The binder covered a patch of glia maturation factor (from Amniota) formed by a helix with exposed methionines, the loop leading into it, and the nearby N-terminal tail. The design laid two helices over this surface, with hydrophobic side chains in the middle and polar ones around the edge. All structures and outcomes here came from computed predictions of the interface, not from affinity measurements.

Target sequence: MSDSLVVCEVDPELKEKLRKFRFRKETDNAAIIMKVDKDRQMVVLEEEFQNISPDELKMELPERQPRFVVYSYKYVHDDGRVSYPLCFIFSSPVGCKPEQQMMYAGSKNRLVQTAELTKVFEIRTTDDLTEAWLQEKLAFFR

Starting binder: PSREELIEEARGALRFFAMVQRKFREQTGALLDELEAGGDREETLRAIRGKVRDFLDIKYVFEREFRSRVDQLLAQ

The predicted pose of the binder on its target:
């Protein structure tokens, strides 16, 4: 029995994409944008990006619909060490339809568990997604 | 947003939350049945705890979004 409340399942194709993404060897910034398919009651892949900055990623997110993002970001620490943290970003813009907000909220924990991610952030406007914001959030994890 | 749109959004929230409550009752009830029948106590209780957490996360969003529409209607 699952330890999450199952409202929407994760598309098996998306699950495989997330697995491959987690173990990618490339050192560029890369992202997966995911959405809830209401008719299938399933979280599905919407689009993949390579070589995408935080500001460019912001422009790919709808301003009036929720989305999930997994973002691999090249992070240079204060001591010069380089890491590639995987960031889960829940974009939940203010003003979206309540049904959409709840459907995404109900799918988040299952998706995060499926992707095996620990750095989970929420934004309430796509304008919040900036490199400065991301660096601030990641500095907390060292 | 129009009065009609706000009302429809509130109705949508009610319908969706009713569906979430049904899923929570069904899925958690099955785990309680398993617990009573002598299933693995720790695994079953952890699963229940996870479903409660997830249900409460959705309930928070329901309350926020529904209240927002009621407040907007009151302001009209």
């Amino acid at each position: 029995m699952s330890d999450s409340l199952v409202v929407c399942e994760v598309d098996p194709e998306l699950k495989e994409k997330l697995r491959k993404f987690r173990f990618r060897k490339e050192t560029d910034n890369a992202a997966i944008i995911m959405k809830v398919d209401k008719d299938r009651q399933m979280v599905v892949l919407e689009e993949e990006f390579q070589n995408i900055s935080p500001d460019e990623l912001k422009m790919e997110l709808p301003e009036r619909q929720p989305r999930f993002v997994v973002y691999s970001y090249k992070y240079v620490h204060d001591d010069g060490r380089v890491s590639y943290p995987l960031c889960f970003i829940f974009s939940s813009p203010v003003g979206c339809k309540p049904e959409q907000q709840m459907m995404y909220a109900g799918s988040k924990n299952r998706l995060v568990q499926t992707a095996e991610l620990t750095k989970v952030f929420e934004i309430r406007t796509t304008d919040d997604l900036t490199e400065a914001w991301l660096q601030e959030k990641l500095a907390f994890f060292r | 947003p129009s009065r009609e749109e706000l009302i429809e959004e509130a109705r949508g929230a009610l319908r969706f939350f009713a569906m979430v409550q049904r899923k929570f009752r069904e899925q958690t009830g099955a785990l309680l049945d398993e617990l009573e029948a002598g299933g693995d106590r720790e695994e079953t209780l952890r699963a229940i705890r996870g479903k409660v957490r997830d249900f409460l996360d959705i309930k928070y969003v329901f309350e926020r979004e529904f209240r927002s529409r009621v407040d907007q209607l009151l302001a009209q």

Each round mutated the template, meaning the best design so far, which was initially the starting binder.

## Round 1

F16W + L31M + F62N underperformed the template by a wide margin in silico. Binder W16 kept the phenylalanine's contacts with target E99, M102 and M103 and added V7, while M31 still met target M1. N62 remained against target M102, but replaced an aromatic ring with a polar amide. Poorer hydrophobic cover of that methionine was a plausible cause, though no mutation was tested alone.

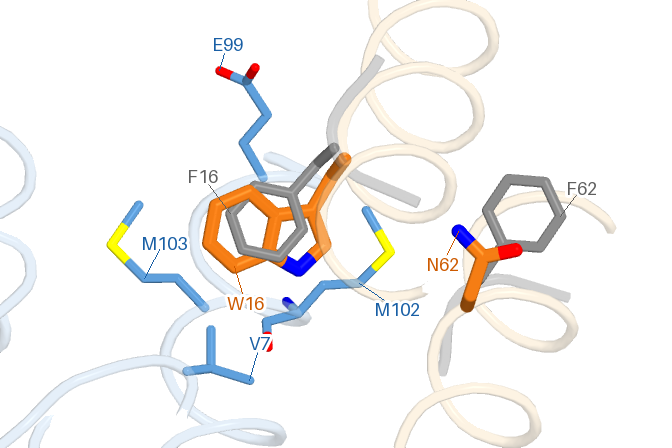
F16W + F62N near target V7, E99, M102 and M103, with old side chains in gray, new ones in orange and target residues in blue. These views use one predicted model apiece and draw its polar contacts as dashes; the text counts only contacts that most of the models share.

## Round 2

V61L + R69D was expected to reduce affinity. Binder V61 had fitted against target Q101, M102 and A105, whereas the larger leucine only grazed the last two. The short D69 lost arginine's hydrogen bond to the target C96 backbone and most of its contact with P98.

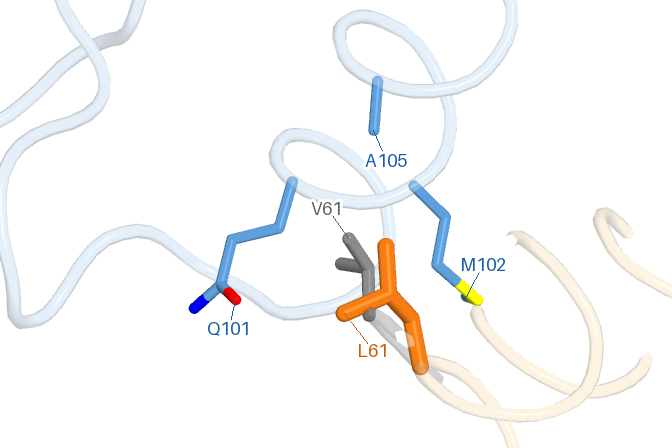
V61L beside target Q101, M102 and A105.

## Round 3

F24L + L31F + R53I performed on a par with the template in silico and was not kept. Binder positions 24 and 31 stayed hydrophobic and held on to target L5 and M1, respectively. R53 had only brushed the target, so isoleucine's lack of a steady contact probably cost little.

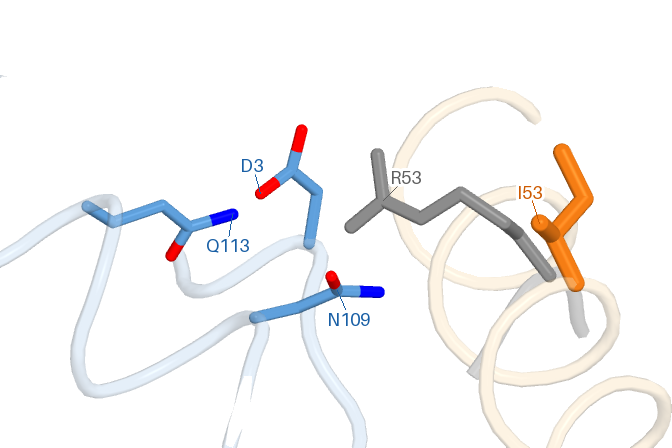
R53I near target D3, N109 and Q113.

## Round 4

A47Y + F62I + E65H underperformed in silico. Binder Y47 extended from target D3 to M1 and S2, I62 stayed on target M102, and H65 added that methionine to its partners. However, binder I58 lost target M102, and D57 lost its hydrogen bond to target N109. The new contacts may have come at the expense of the existing fit.

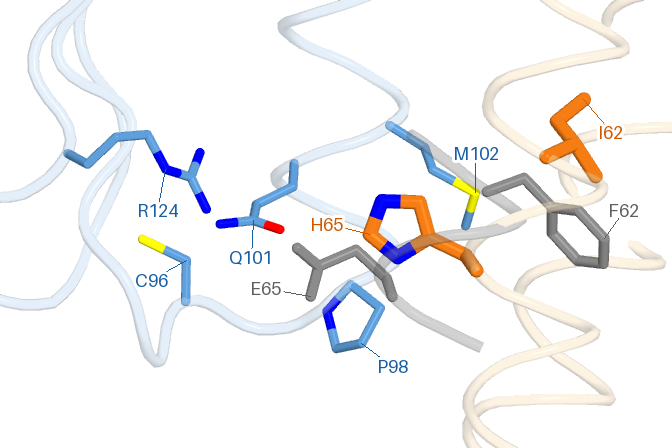
E65H + F62I with target P98, Q101, M102 and R124.

## Round 5

Predicted affinity fell with I58Q + F62Y. Binder I58 had rested on target M102 and G106. Glutamine kept the G106 contact but exchanged the methionine packing for a hydrogen bond to its backbone, while Y62 still lay against target M102. Both mutations added polarity where a greasy surface was probably the better match.

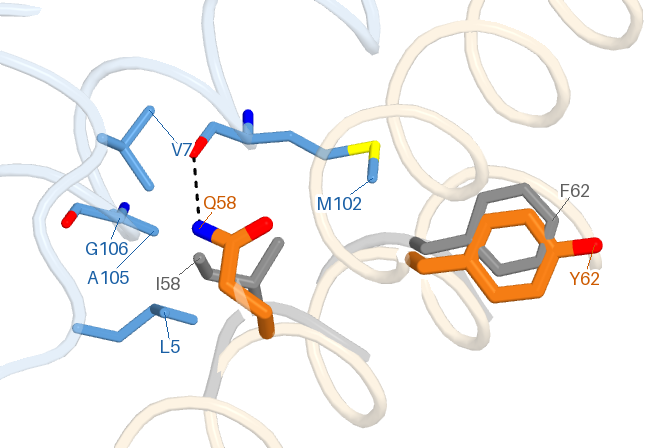
I58Q + F62Y around target M102, A105 and G106.

## Round 6

A13R + L31M + D54S heavily underperformed in silico. The variant could not be placed reliably on the target, so its contacts were unknown. In the template, binder D54 had hydrogen-bonded to target N109 and the L5 backbone, and A13 had lain close to target P98 and M102. Lost bonds or crowding by arginine were both possible explanations.

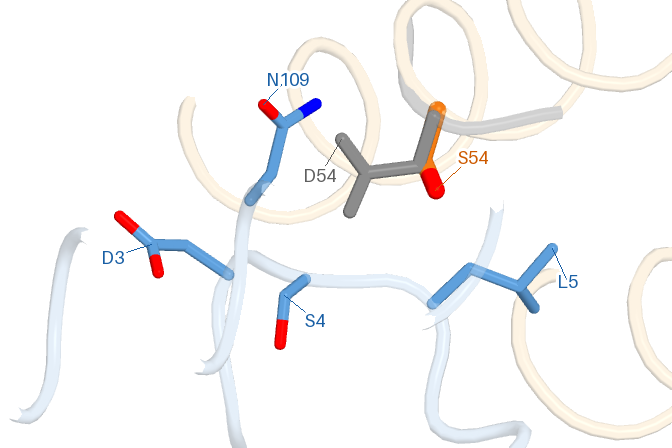
D54S near target D3, S4, L5 and N109, with the variant laid onto the template's pose.

## Round 7

L14I + T28V left predicted affinity essentially unchanged, and the template stayed. Neither position on the binder's first helix made steady contact with the target before or after, which fitted the neutral result.

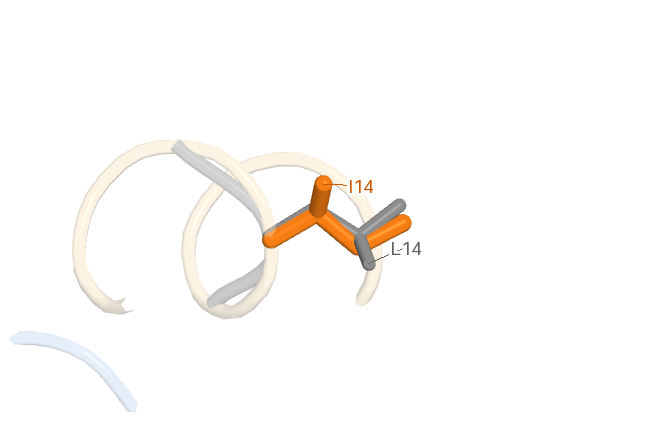
L14I, with no target residue close enough to be drawn.

## Round 8

E9L + D57G was expected to reduce affinity sharply. Binder L9 sat on target P98 as glutamate had, while G57 gave up the hydrogen bond to target N109, and neighbouring binder I58 lost target M102. Glycine tends to destabilize helices, so the damage may have gone beyond the missing bond.

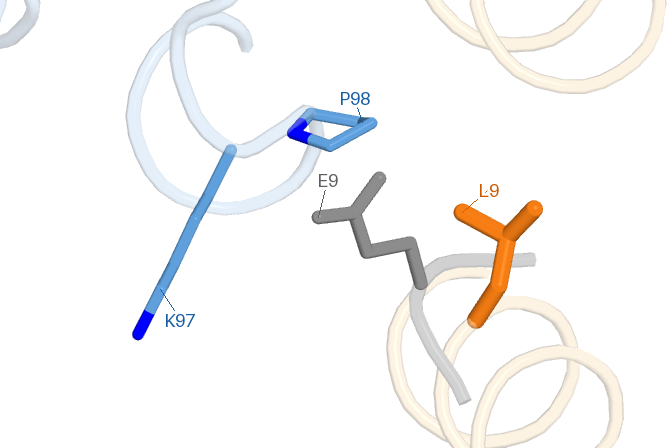
E9L beside target K97 and P98.

## Round 9

The variant carrying R46Q + F55A + V61S underperformed in silico. Binder position 46 remained marginal to the interface. The other mutations trimmed hydrophobic side chains: A55 scarcely reached target L5, and S61 kept just a glancing contact with target M102, losing Q101 and A105. A new salt bridge from binder R15 to target E99 apparently did not compensate.

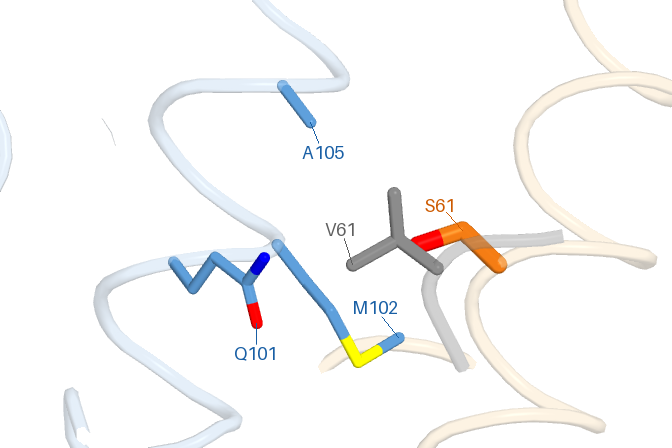
V61S facing target Q101, M102 and A105.

## Round 10

With E9S + F16H + A47S, affinity was expected to drop. The serines at binder positions 9 and 47 made only faint contact where their predecessors had rested on target P98 and D3. H16 retained target E99, M102 and M103, although its more polar ring may have suited the methionines less well.

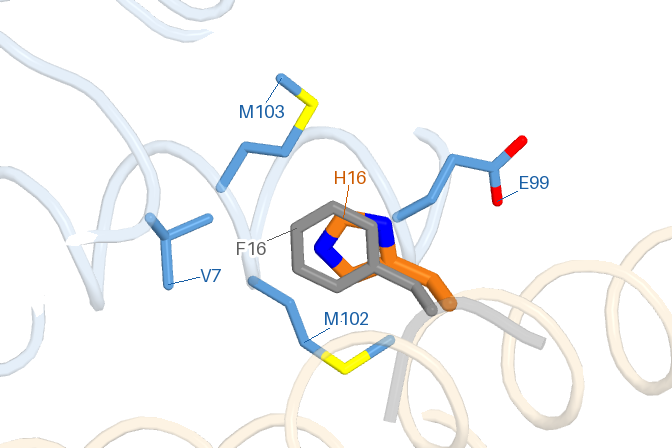
F16H among target V7, E99, M102 and M103.

## Round 11

R53H + E65L + R69I fell far short of the template in silico. Binder H53 had no steady partner, L65 kept target P98 and Q101 and added M102, and I69 stayed on target P98. Isoleucine's side chain could not replace arginine's hydrogen bond to the target C96 backbone. As in round 2, that loss accompanied a poorer result, suggesting that this edge needed a donor.

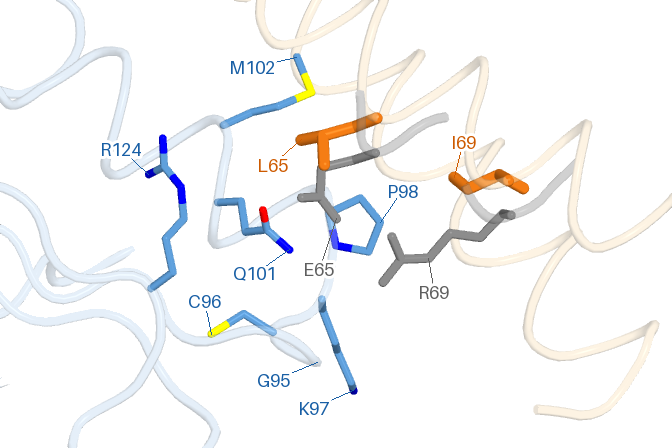
E65L + R69I near target C96, P98, Q101 and M102.

## Round 12

R46Q + K51I + E65S lowered the expected affinity. Binder K51 had hydrogen-bonded to the backbone of target S2 and S4, whereas isoleucine simply leaned on S4 and L5. The short S65 kept target P98 but lost Q101, and Q46 stayed peripheral. Either loss could have contributed.

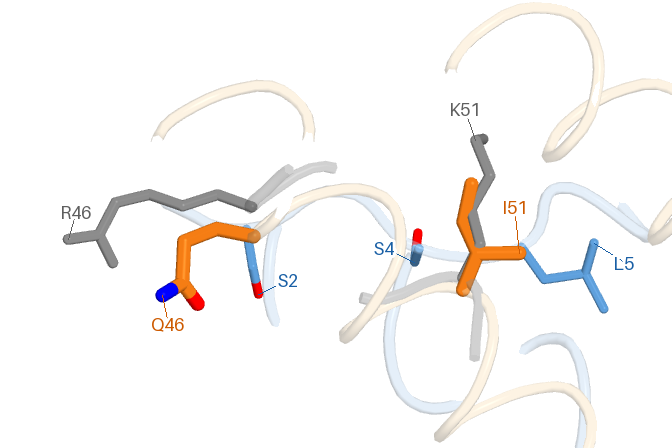
K51I + R46Q along target S2, S4 and L5.

## Round 13

E9D + D54N + L74Y outperformed the template in silico and replaced it. Binder D9 kept target P98 and gained a salt bridge to K97, perhaps because the shorter side chain placed its charge better. N54 left target S4, L5 and N109 and hydrogen-bonded to the G106 backbone, where an amide can donate to a carbonyl as aspartate cannot.

Y74 made no steady target contact. Along the target's tail, V6 lost binder Q27 and met binder I58. The salt bridge was an appealing explanation, but the three mutations were carried forward together and none could be credited alone.

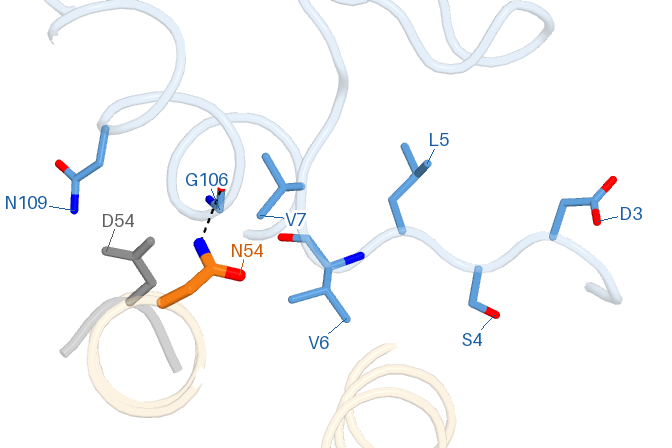
D54N with target S4, L5, G106 and N109.

## Round 14

I58Y + R64Y + R69F greatly underperformed the new template in silico. The binder shifted, with Y58 reaching target L5 and V7 in place of V6 and M102, and bonding to the G106 backbone. Y64 lost the salt bridge that arginine had made with target E122 in this template, and F69 lost the bond to target C96. The rings seemed poor substitutes for a compact core residue and two long, charged donors.

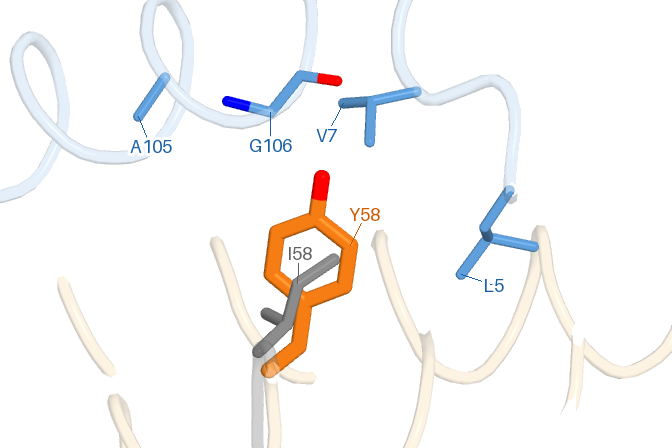
I58Y near target L5, V7, A105 and G106, with the old binder laid onto the new pose.

## Round 15

G12S + Q21K + N54D was expected to reduce affinity. Binder S12 gained a hydrogen bond to target E99, K21 had no steady partner, and D54 recovered its original contacts with target S4, L5 and N109. Meanwhile, binder A13, F17 and I58 lost target P98, M102 and V6, respectively. That hydrophobic packing may have been worth more than the added hydrogen bonds.

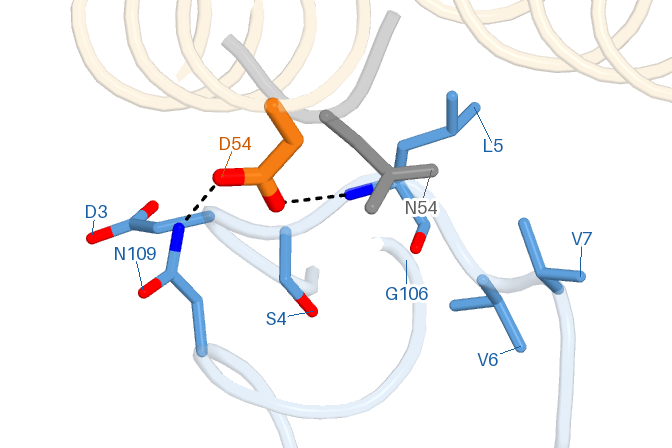
N54D with target S4, L5, G106 and N109.

## Round 16

D9P + F17G + R53L brought a large drop in predicted affinity. Binder P9 still touched target P98 but lost the K97 salt bridge, G17 hardly reached target M102, and L53 gave up a faint contact with target N109. Placing both proline and glycine in the binder's first helix may also have weakened it.

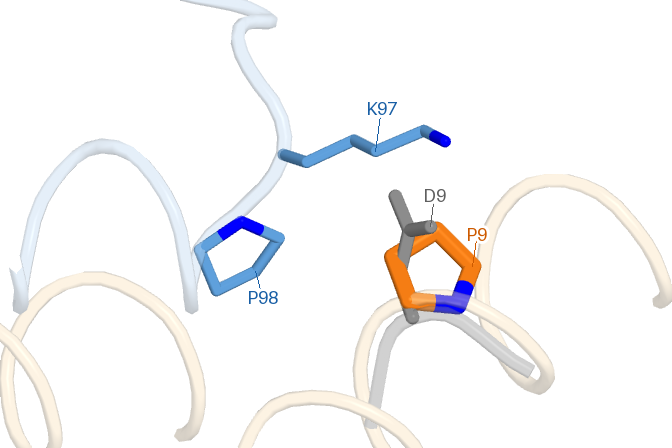
D9P beside target K97 and P98.

## Round 17

F16V + D57S roughly matched the template in silico and was not adopted. Binder V16 still reached target E99, M102 and M103, while S57 lost the hydrogen bond to target N109. New contacts from binder R15 to target E99 and from binder M19 to target V7 and M103 may have offset the losses. Neither the ring nor the aspartate appeared indispensable here.

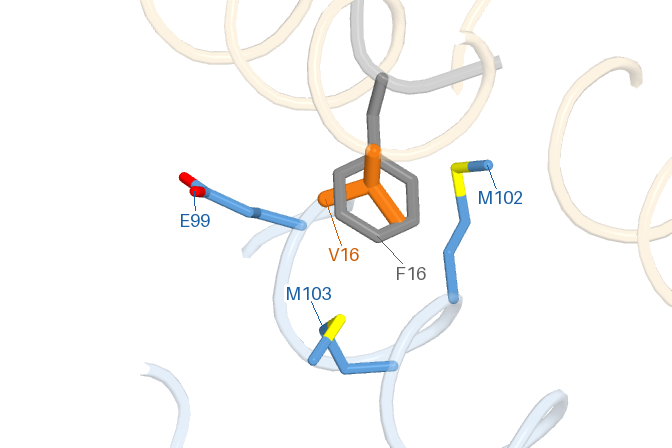
F16V against target E99, M102 and M103.

## Round 18

For F16Y + E65W, the prediction was a steep reduction in affinity. No dependable binding arrangement emerged, so new contacts could not explain it. In the template, binder E65 had lain against target P98 and Q101 and formed a salt bridge with R124. Tryptophan removed that charge and added bulk, while Y16 put a hydroxyl on a ring that had faced the target's methionines.

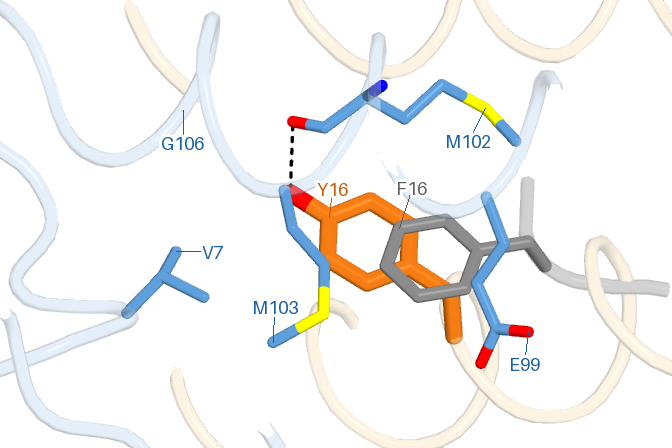
F16Y with target V7, E99, M102, M103 and G106.

## Round 19

K23E + N54D was expected to enhance affinity, and both mutations were kept. Binder K23 had lacked a steady partner in the template, whereas glutamate lay against target S4 and hydrogen-bonded to it and to the L5 backbone. D54 exchanged the bond to target G106 for one to N109, which binder R53 now bonded as well.

Since N54D had also been in the underperforming variant of round 15, E23's hold on the target's tail was the likelier source of the gain, although it was never tested alone.

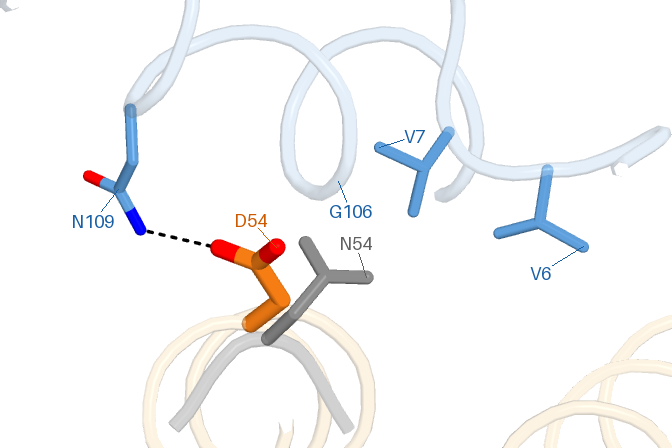
N54D near target V6, V7, G106 and N109.

## The final design and what the predictions favor

The round 19 design was the best overall and far outperformed the starting binder in silico. It differed by E9D + K23E + L74Y, since position 54 had returned to aspartate.

Final binder: PSREELIEDARGALRFFAMVQREFREQTGALLDELEAGGDREETLRAIRGKVRDFLDIKYVFEREFRSRVDQLYAQ

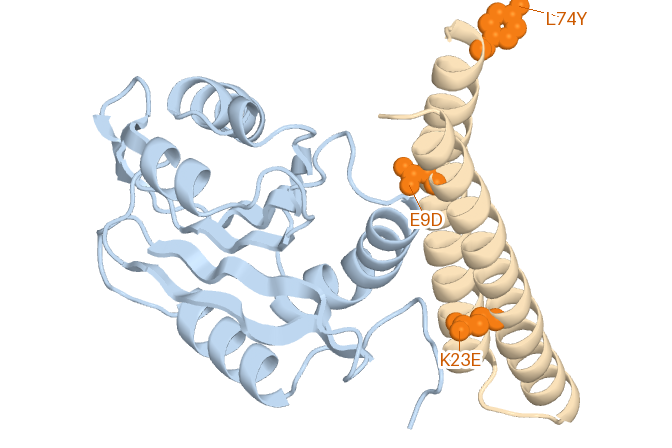
The final complex, with the target in pale blue, the binder in pale orange and side chains that differ from the start as orange spheres.

The predictions favored a hydrophobic centre around target M102, supplied by binder F16, F17, I58, V61 and F62. Valine was tolerated at position 16 in one combination, but variants with polar residues or glycine in this cluster all underperformed, and extra bulk was no remedy. Because mutations always came in groups, these preferences remained inferences.

Around that centre, the favored design matched polar side chains to specific partners. Binder D9 paired with target K97, E23 accepted hydrogen bonds from target S4 and the L5 backbone, and binder R53, D54 and D57 gathered around target N109. Further along the second helix, binder E65 engaged target Q101 and R124, and binder R69 reached the target C96 backbone; every variant that replaced either of those two underperformed.

For this target, the predictions favored keeping the centre snug and nonpolar, with acidic residues at binder positions 9, 23 and 65 and arginine at 69. They argued against glycine or proline in the contacting helices, and against trading the rim's hydrogen bonds and salt bridges for hydrophobic bulk.